# Reshaping a nanobody against a RelE/ParE family toxin

The starting design is a 118-residue nanobody that sets all three of its CDR loops against a type II toxin-antitoxin system RelE/ParE family toxin from Planctomycetales. Nothing here has been assayed: every structure and every effect on binding is a model's prediction.

Target sequence: MSRRVSLTDRARRQLDDAAEWWSKNRSAEQAERWADLFTQAILDLGESAQRQPRARESKSLPIELRELLFGLGKKPSHRALFAIRPDQVVVYAIRHVSQSDVGIDDL

Starting nanobody: QVQLQESGGGLVQAGGSLRLSCAASGTSISLYAMGWYRQAPGKERELVAGIKLSGSTNYADSVKSRFTISRDNAKNTVYLQMNSLKPEDTAVYYCAAGAPARRSPAYWGQGTQVTVSS

Here is the predicted structure of the unmutated complex.
């Protein structure tokens, strides 16, 4: 069953910021490739969300948080943190994999 | 498969107003930067207004303060409110979408004609 995928205001800002970082720090071409592929991976959560692993932070939070790991190479660079609702997937955060754990105030 | 469909174009007298709509299907626009472009005969297509995922906007100098881009993610629709129209605003207006930080949009609508009579 496919669910619609939505992002919180914070997650949208974080996705914008990450894409801008790629553009400034690598190349416009790599930024476009990264953003195109990551956006598609996030959209695919409409069908794949229940197959994604729980995020390490989930046990410390009042919601079941899952993660989508993504990178252009073999190692992931970013994670999308989301929860599954009956009718939608809600993406709460987009973080570089090296960033510290999210807490309730980061969601 | 992203599809974009513009509407709301037409003929309007100088000084008038028009509101363009762009309905998206096949995706959620909440994941895309959205923009309006225009192309007058014999000229290159130019960015008129853009809106990021965050809601931040940018405008061409020639339309600043007269045009407003907005998005309604729940309706999967982007708008361009055009006020104080001038004959030089006459062009085909295109809706476009792309992932964040893209220099060129990946997806384009078919265009809607706006004609401003003097």
């Amino acid at each position: 069953m496919s669910r619609r995928v939505s992002l919180t205001d914070r997650a949208r800002r974080q996705l914008d910021d990450a894409a801008e970082w790629w553009s400034k720090n690598r190349s416009a071409e790599q930024a476009e490739r990264w953003a195109d592929l990551f956006t598609q991976a996030i959209l695919d959560l409409g069908e794949s969300a229940q197959r994604q692993p729980r995020a390490r932070e989930s046990k410390s939070l009042p919601i079941e948080l899952r993660e989508l790991l993504f990178g252009l190479g073999k190692k992931p660079s970013h994670r999308a943190l989301f929860a599954i609702r009956p009718d939608q997937v809600v993406v709460y955060a987009i973080r570089h994999v090296s960033q510290s754990d999210v807490g309730i105030d980061d969601l | 498969q992203v599809q974009l469909q513009e509407s709301g174009g037409g003929l309007v007298q100088a000084g008038g107003s028009l509101r363009l709509s762009c309905a998206a299907s096949g995706t959620s626009i909440s994941l895309y930067a959205m923009g309006w472009y225009r192309q007058a005969p014999g000229k290159e297509r130019e960015l008129v207004a853009g809106i990021k995922l965050s809601g931040s906007t940018n405008y061409a100098d020639s339309v600043k303060s007269r045009f407003t881009i907005s998005r309604d993610n729940a309706k999967n629709t982007v708008y361009l409110q055009m006020n104080s129209l001038k004959p030089e605003d006459t062009a085909v207006y295109y809706c476009a979408a792309g992932a964040p930080a893209r220099r060129s949009p990946a997806y384009w609508g078919q265009g809607t004609q706006v004609t401003v009579s003097s």

Residues are numbered sequentially along each chain, without an antibody numbering scheme.

In CDR1, L31 rests on the target's hydrophobic L7, I42 and L43. In CDR2, L53 and S54 meet the target helix bearing R12 and D16. CDR3 lays A99, P100 and A101 against helical surface, while its R102 and R103 reach the target's acidic E32 and D36.

Each variant is built from, and compared with, the best design so far, called the template. All substitutions are in the nanobody.

## L53R

L53 lies against the target's R12 and L15, with backbone hydrogen bonds to R12 and D16. The prediction flags L53R for a large possible loss of affinity.

No reliable pose emerges. Arginine probably fits poorly because it replaces a hydrophobic contact with a positive charge beside the target's R12.

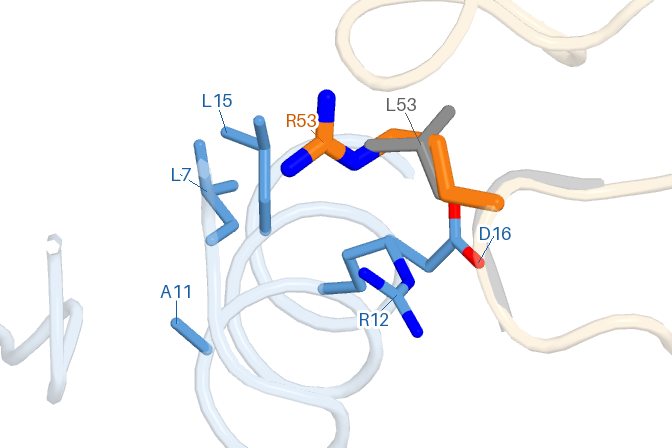
L53R laid onto the earlier pose, with the old side chain gray, the new one orange, and target residues including R12, L15 and D16 blue. These views use one predicted model apiece and draw its polar contacts as dashes; only those that persist from model to model count as bonds in the text.

## Y32F

Y32, in CDR1, leans on the target's T39. Against this target, Y32F is a probable wash for predicted binding.

Phenylalanine keeps that contact and adds the target's L43, suggesting that the hydroxyl contributes little. The template keeps tyrosine.

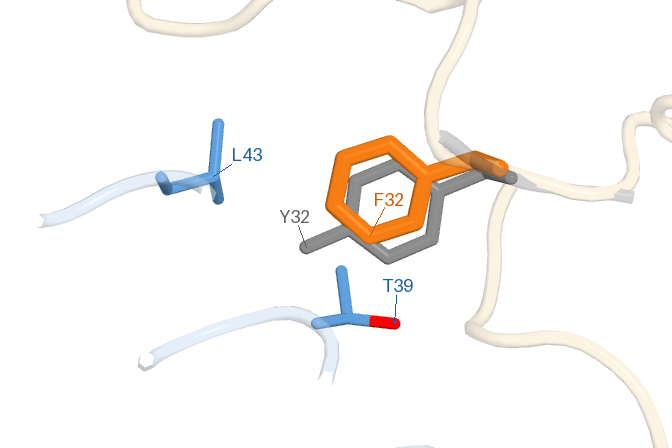
Y32F beside the target's T39 and L43.

## S30D

S30, in CDR1, only grazes the target's V5 and R12. With S30D, predicted affinity rises, and this variant becomes the template.

The aspartate forms salt bridges with the target's R4 and R12, sits against S6 and L7, and hydrogen-bonds to the L7 backbone. The nanobody's N73 also gains a backbone hydrogen bond to target R4. Placing a negative charge within reach of both arginines likely explains the gain.

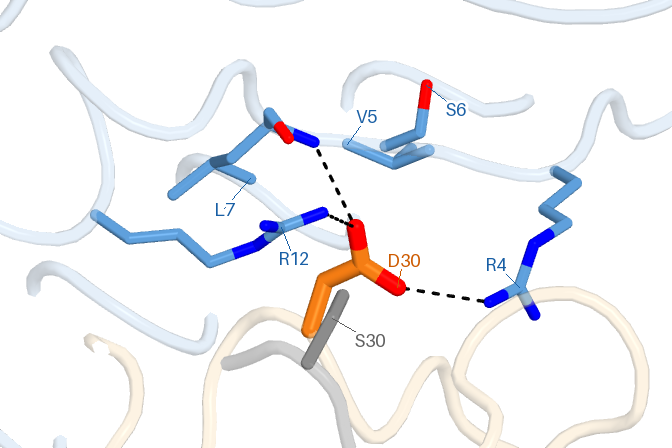
S30D with the target's R4, S6, L7 and R12.

## D30T, L31F and R103H

D30 bridges the target's R4 and R12, L31 covers its hydrophobic patch, and R103 touches its A28 and pairs with E32. Following D30T, L31F and R103H, the nanobody is predicted to bind about as strongly as before, so the template stays.

T30 and H103 lose their salt bridges, though H103 keeps a backbone hydrogen bond to target E32. F31 reaches target V5, and the nanobody's K52 gains a salt bridge to target E20. These gains may offset the losses, but the individual effects cannot be separated.

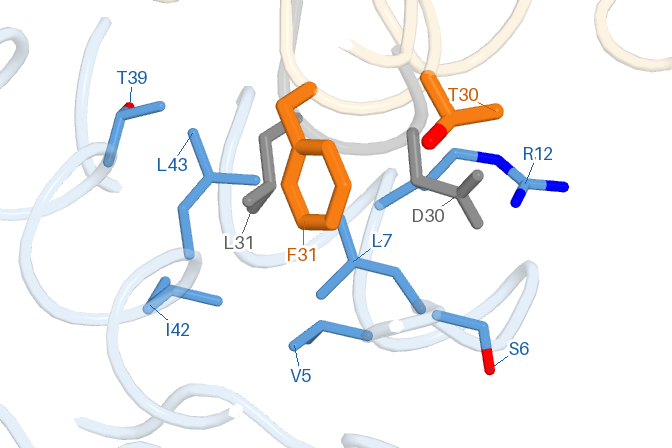
L31F and D30T near the target's V5, L7, R12, I42 and L43.

## R102K

R102 lies along the target's E32 and D36, forming a salt bridge with the latter. R102K draws a flag for a possible drop in modelled affinity.

Lysine preserves the bridge but loses the contact with target E32. Charge alone seems insufficient, perhaps because arginine's broad, flat tip spans both acids better.

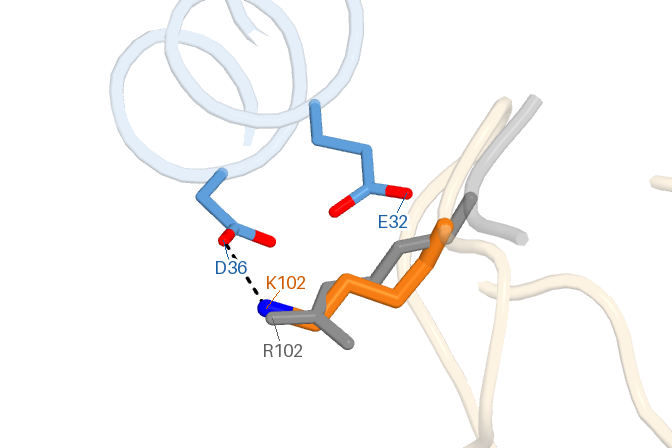
R102K beside the target's E32 and D36.

## A99I

A99 sits against the target's A35. A99I is a probable major impairment to predicted binding.

Isoleucine adds contact with target D36, but the nanobody's Y32, R102 and R103 lose packing against target T39, D36 and A28, respectively. Although other contacts appear, the branched side chain may nudge its neighbors out of their preferred positions.

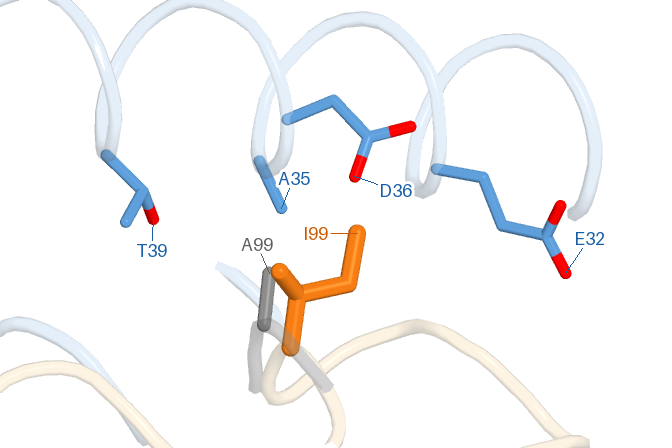
A99I with the target's E32, A35, D36 and T39.

## S54Y, R102K and R103E

In this template, S54 just brushes the target's R12, R13 and D16, while R102 and R103 pair with its D36 and E32. When S54Y, R102K and R103E are made together, computed affinity falls sharply.

The nanobody adopts a different pose. Y54 hydrogen-bonds to target D16 and meets A19 and A35, while K102 and E103 largely leave the interface. Reversing a charge beside target E32 is a plausible cause, though it is not isolated.

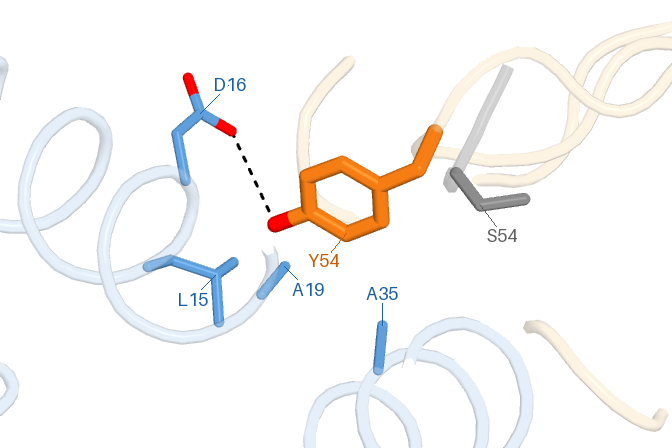
S54Y with the old binder laid onto the new pose, near the target's D16, A19 and A35.

## D30G, S54K and A99L

D30 pairs with the target's R4 and R12, S54 skims its R12, R13 and D16, and A99 touches its A35. Following D30G, S54K and A99L, the nanobody is expected to bind far more weakly.

There is no dependable pose to inspect. Lost salt bridges, a lysine near the target's arginines and extra bulk in CDR3 could each contribute.

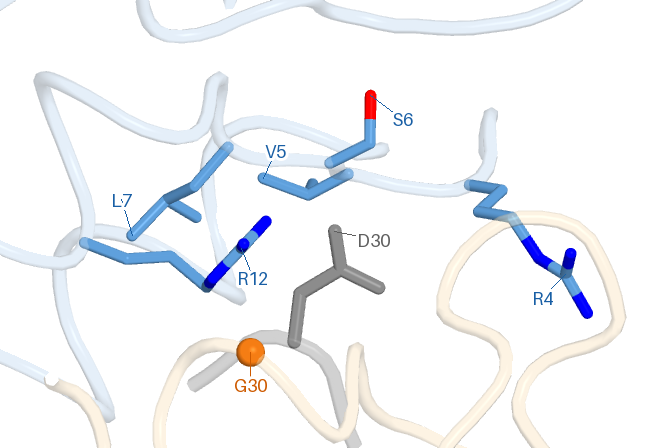
D30G with the target's R4, S6, L7 and R12.

## T27A, A101G and R102Q

T27 scarcely reaches the target's L43, A101 rests on its A19, and R102 engages its E32 and D36. The prediction flags T27A, A101G and R102Q for a steep possible loss of affinity.

A27 makes no lasting contact, G101 offers little to target A19, and Q102 touches target E32 without bridging to D36. The thinner CDR3 contacts are a likely explanation, and glycine may also loosen the loop.

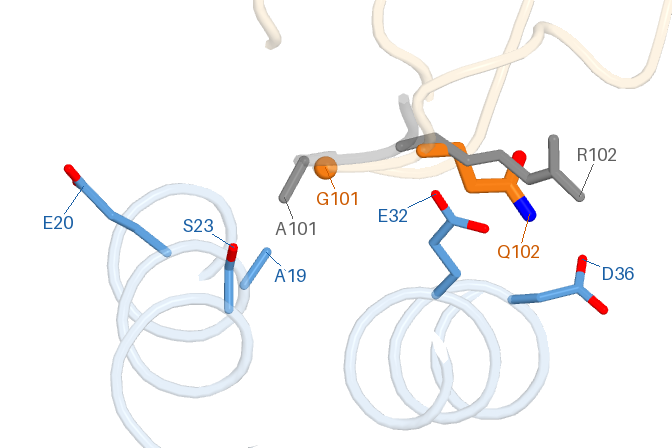
R102Q and A101G near the target's A19, E32 and D36.

## A99P

The template still carries only S30D, and its A99 touches the target's A35. A99P is a probable improvement in predicted binding and is carried forward.

Proline meets the target's A35, D36 and T39, and the nanobody's L53 gains a backbone hydrogen bond to target R12, although some neighboring packing is lost. Unlike isoleucine, proline adds its carbons in a compact ring that restrains the backbone, which may hold CDR3 in a suitable shape.

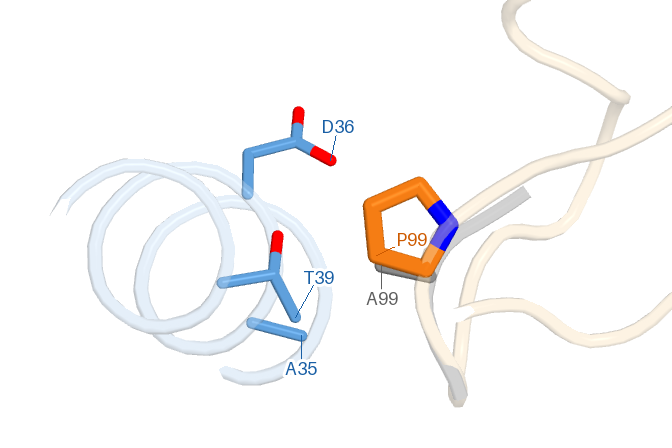
A99P against the target's A35, D36 and T39.

## S28N

S28, in CDR1, hydrogen-bonds to the backbone of the target's V5. With S28N, modelled affinity holds steady, and the template is unchanged.

Asparagine makes the same bond, while the nanobody's D30 and L53 give up some contact. Either small polar side chain seems able to serve this target strand.

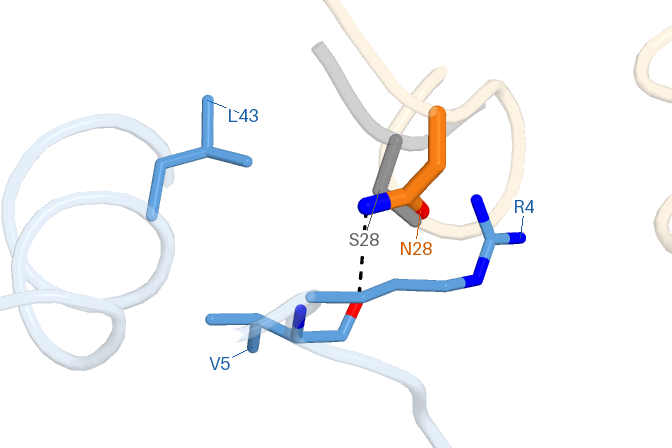
S28N near the target's R4, V5 and L43.

## P99V, R102W and R103T

P99 sits on the target's A35, D36 and T39, while R102 bridges to its D36 and R103 to its E29 and E32. Following P99V, R102W and R103T, predicted binding is much weaker.

V99 loses target T39, W102 only skims target E32, and T103 hydrogen-bonds to that glutamate. Removing both positive charges along with proline's restraint probably leaves CDR3 poorly matched to this acidic helix.

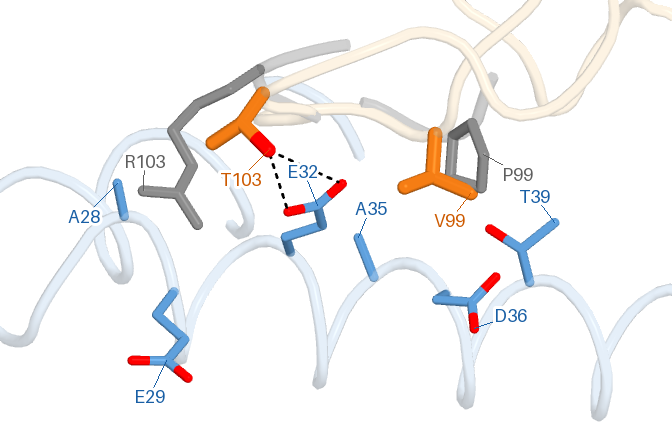
P99V and R103T with the target's E29, E32, A35, D36 and T39.

## D30T, Y32F and P100L

D30 pairs with the target's R4 and R12, Y32 lightly touches its L43, and P100 lies on its A19 and A35. Together, D30T, Y32F and P100L are flagged for a large possible loss of computed affinity.

No convincing pose is found. Both CDR1 substitutions have appeared in neutral variants, so suspicion falls on P100L, which adds bulk and frees the backbone. The backgrounds differ, however, so this remains an inference.

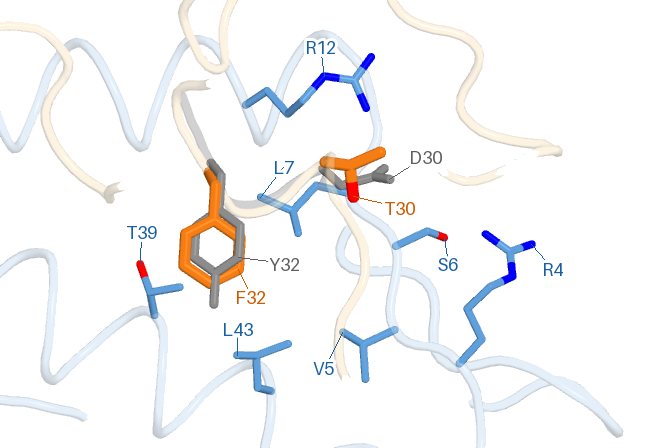
D30T and Y32F near the target's R4, R12, T39 and L43.

## A101F

A101 nestles against the target's A19 and A31. A101F is a probable impairment to predicted binding.

The ring touches target A19 and E20 but leaves A31, and the nanobody's P100 picks up target D16. A site bordered by alanines may simply suit a methyl group better than an aromatic ring.

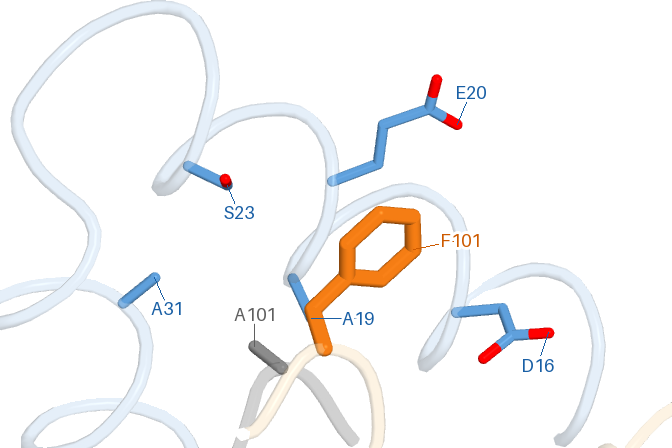
A101F with the target's A19, E20 and A31.

## A33V, S54I and A106L

A33 in CDR1 and A106 in CDR3 make no lasting target contact, while S54 hydrogen-bonds to the target's D16 in this template. Through A33V, S54I and A106L, expected affinity rises, and all three join the template.

I54 trades those hydrogen bonds for packing against the target's R12 and R13, whose long side chains offer nonpolar surface. V33 stays off the target, and L106 only brushes target D36. S54I changes the interface most visibly, but the other substitutions could help by shaping the loops.

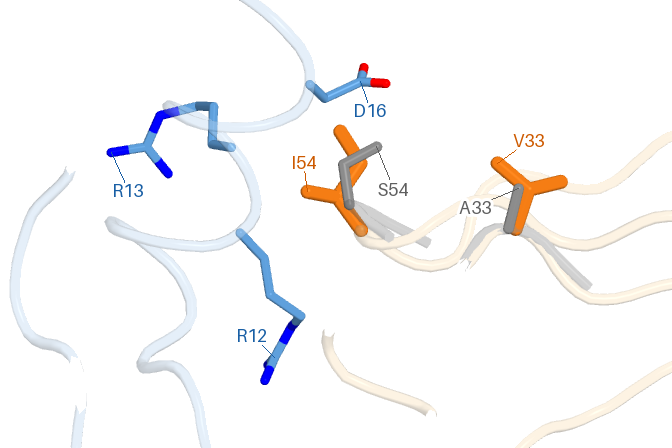
S54I and A33V with the target's R12, R13 and D16.

## D30G, R103K and Y107F

D30 holds the target's S6, L7 and R12, R103 engages its A28 and E32, and Y107 grazes its Q40. Following D30G, R103K and Y107F, the nanobody is predicted to bind far more weakly.

The pose changes. G30 makes a backbone hydrogen bond to target R12, while K103 and F107 have no stable contact. Disturbing charged anchors in CDR1 and CDR3 at once may be what lets the nanobody shift.

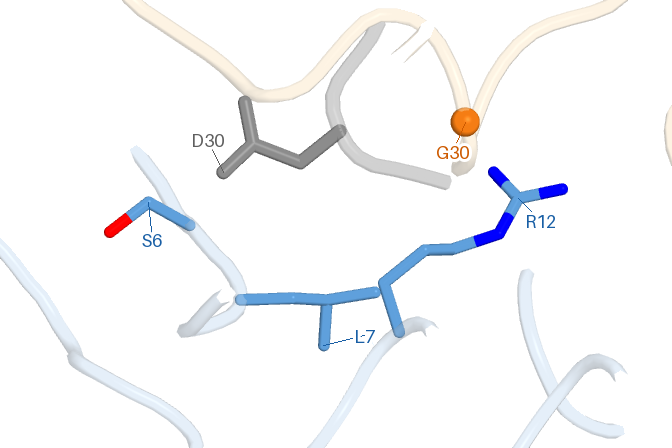
D30G beside the target's S6, L7 and R12.

## The design with S30D, A33V, S54I, A99P and A106L

The best design carries these five substitutions. It has a confidently modelled interface and is predicted to bind far better than the starting nanobody.

Final sequence: QVQLQESGGGLVQAGGSLRLSCAASGTSIDLYVMGWYRQAPGKERELVAGIKLIGSTNYADSVKSRFTISRDNAKNTVYLQMNSLKPEDTAVYYCAAGPPARRSPLYWGQGTQVTVSS

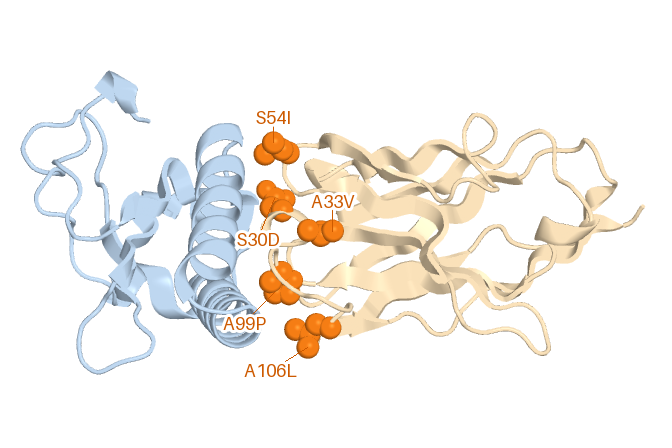
The whole final complex, with the target pale blue, the nanobody pale orange, and side chains that differ from the start as orange spheres.

## What this target wants

In CDR1, the predictions favor aspartate at 30, facing the target's R12 and the L7 backbone, and a hydrophobic residue at 31 over target L7, I42 and L43. Serine or asparagine at 28 can bond to the target strand. In CDR2, they favor leucine at 53 and, at least alongside V33 and L106, isoleucine at 54.

In CDR3, they favor compact residues against the helices: prolines at 99 and 100, and alanine at 101. Arginines at 102 and 103 match the target's D36 and E32, and even lysine falls short at 102.

The predictions argue against arginine at 53, bulky side chains at 99 or 101, and replacing both CDR3 arginines. Every variant with glycine at 30 also fares badly, though always alongside other substitutions.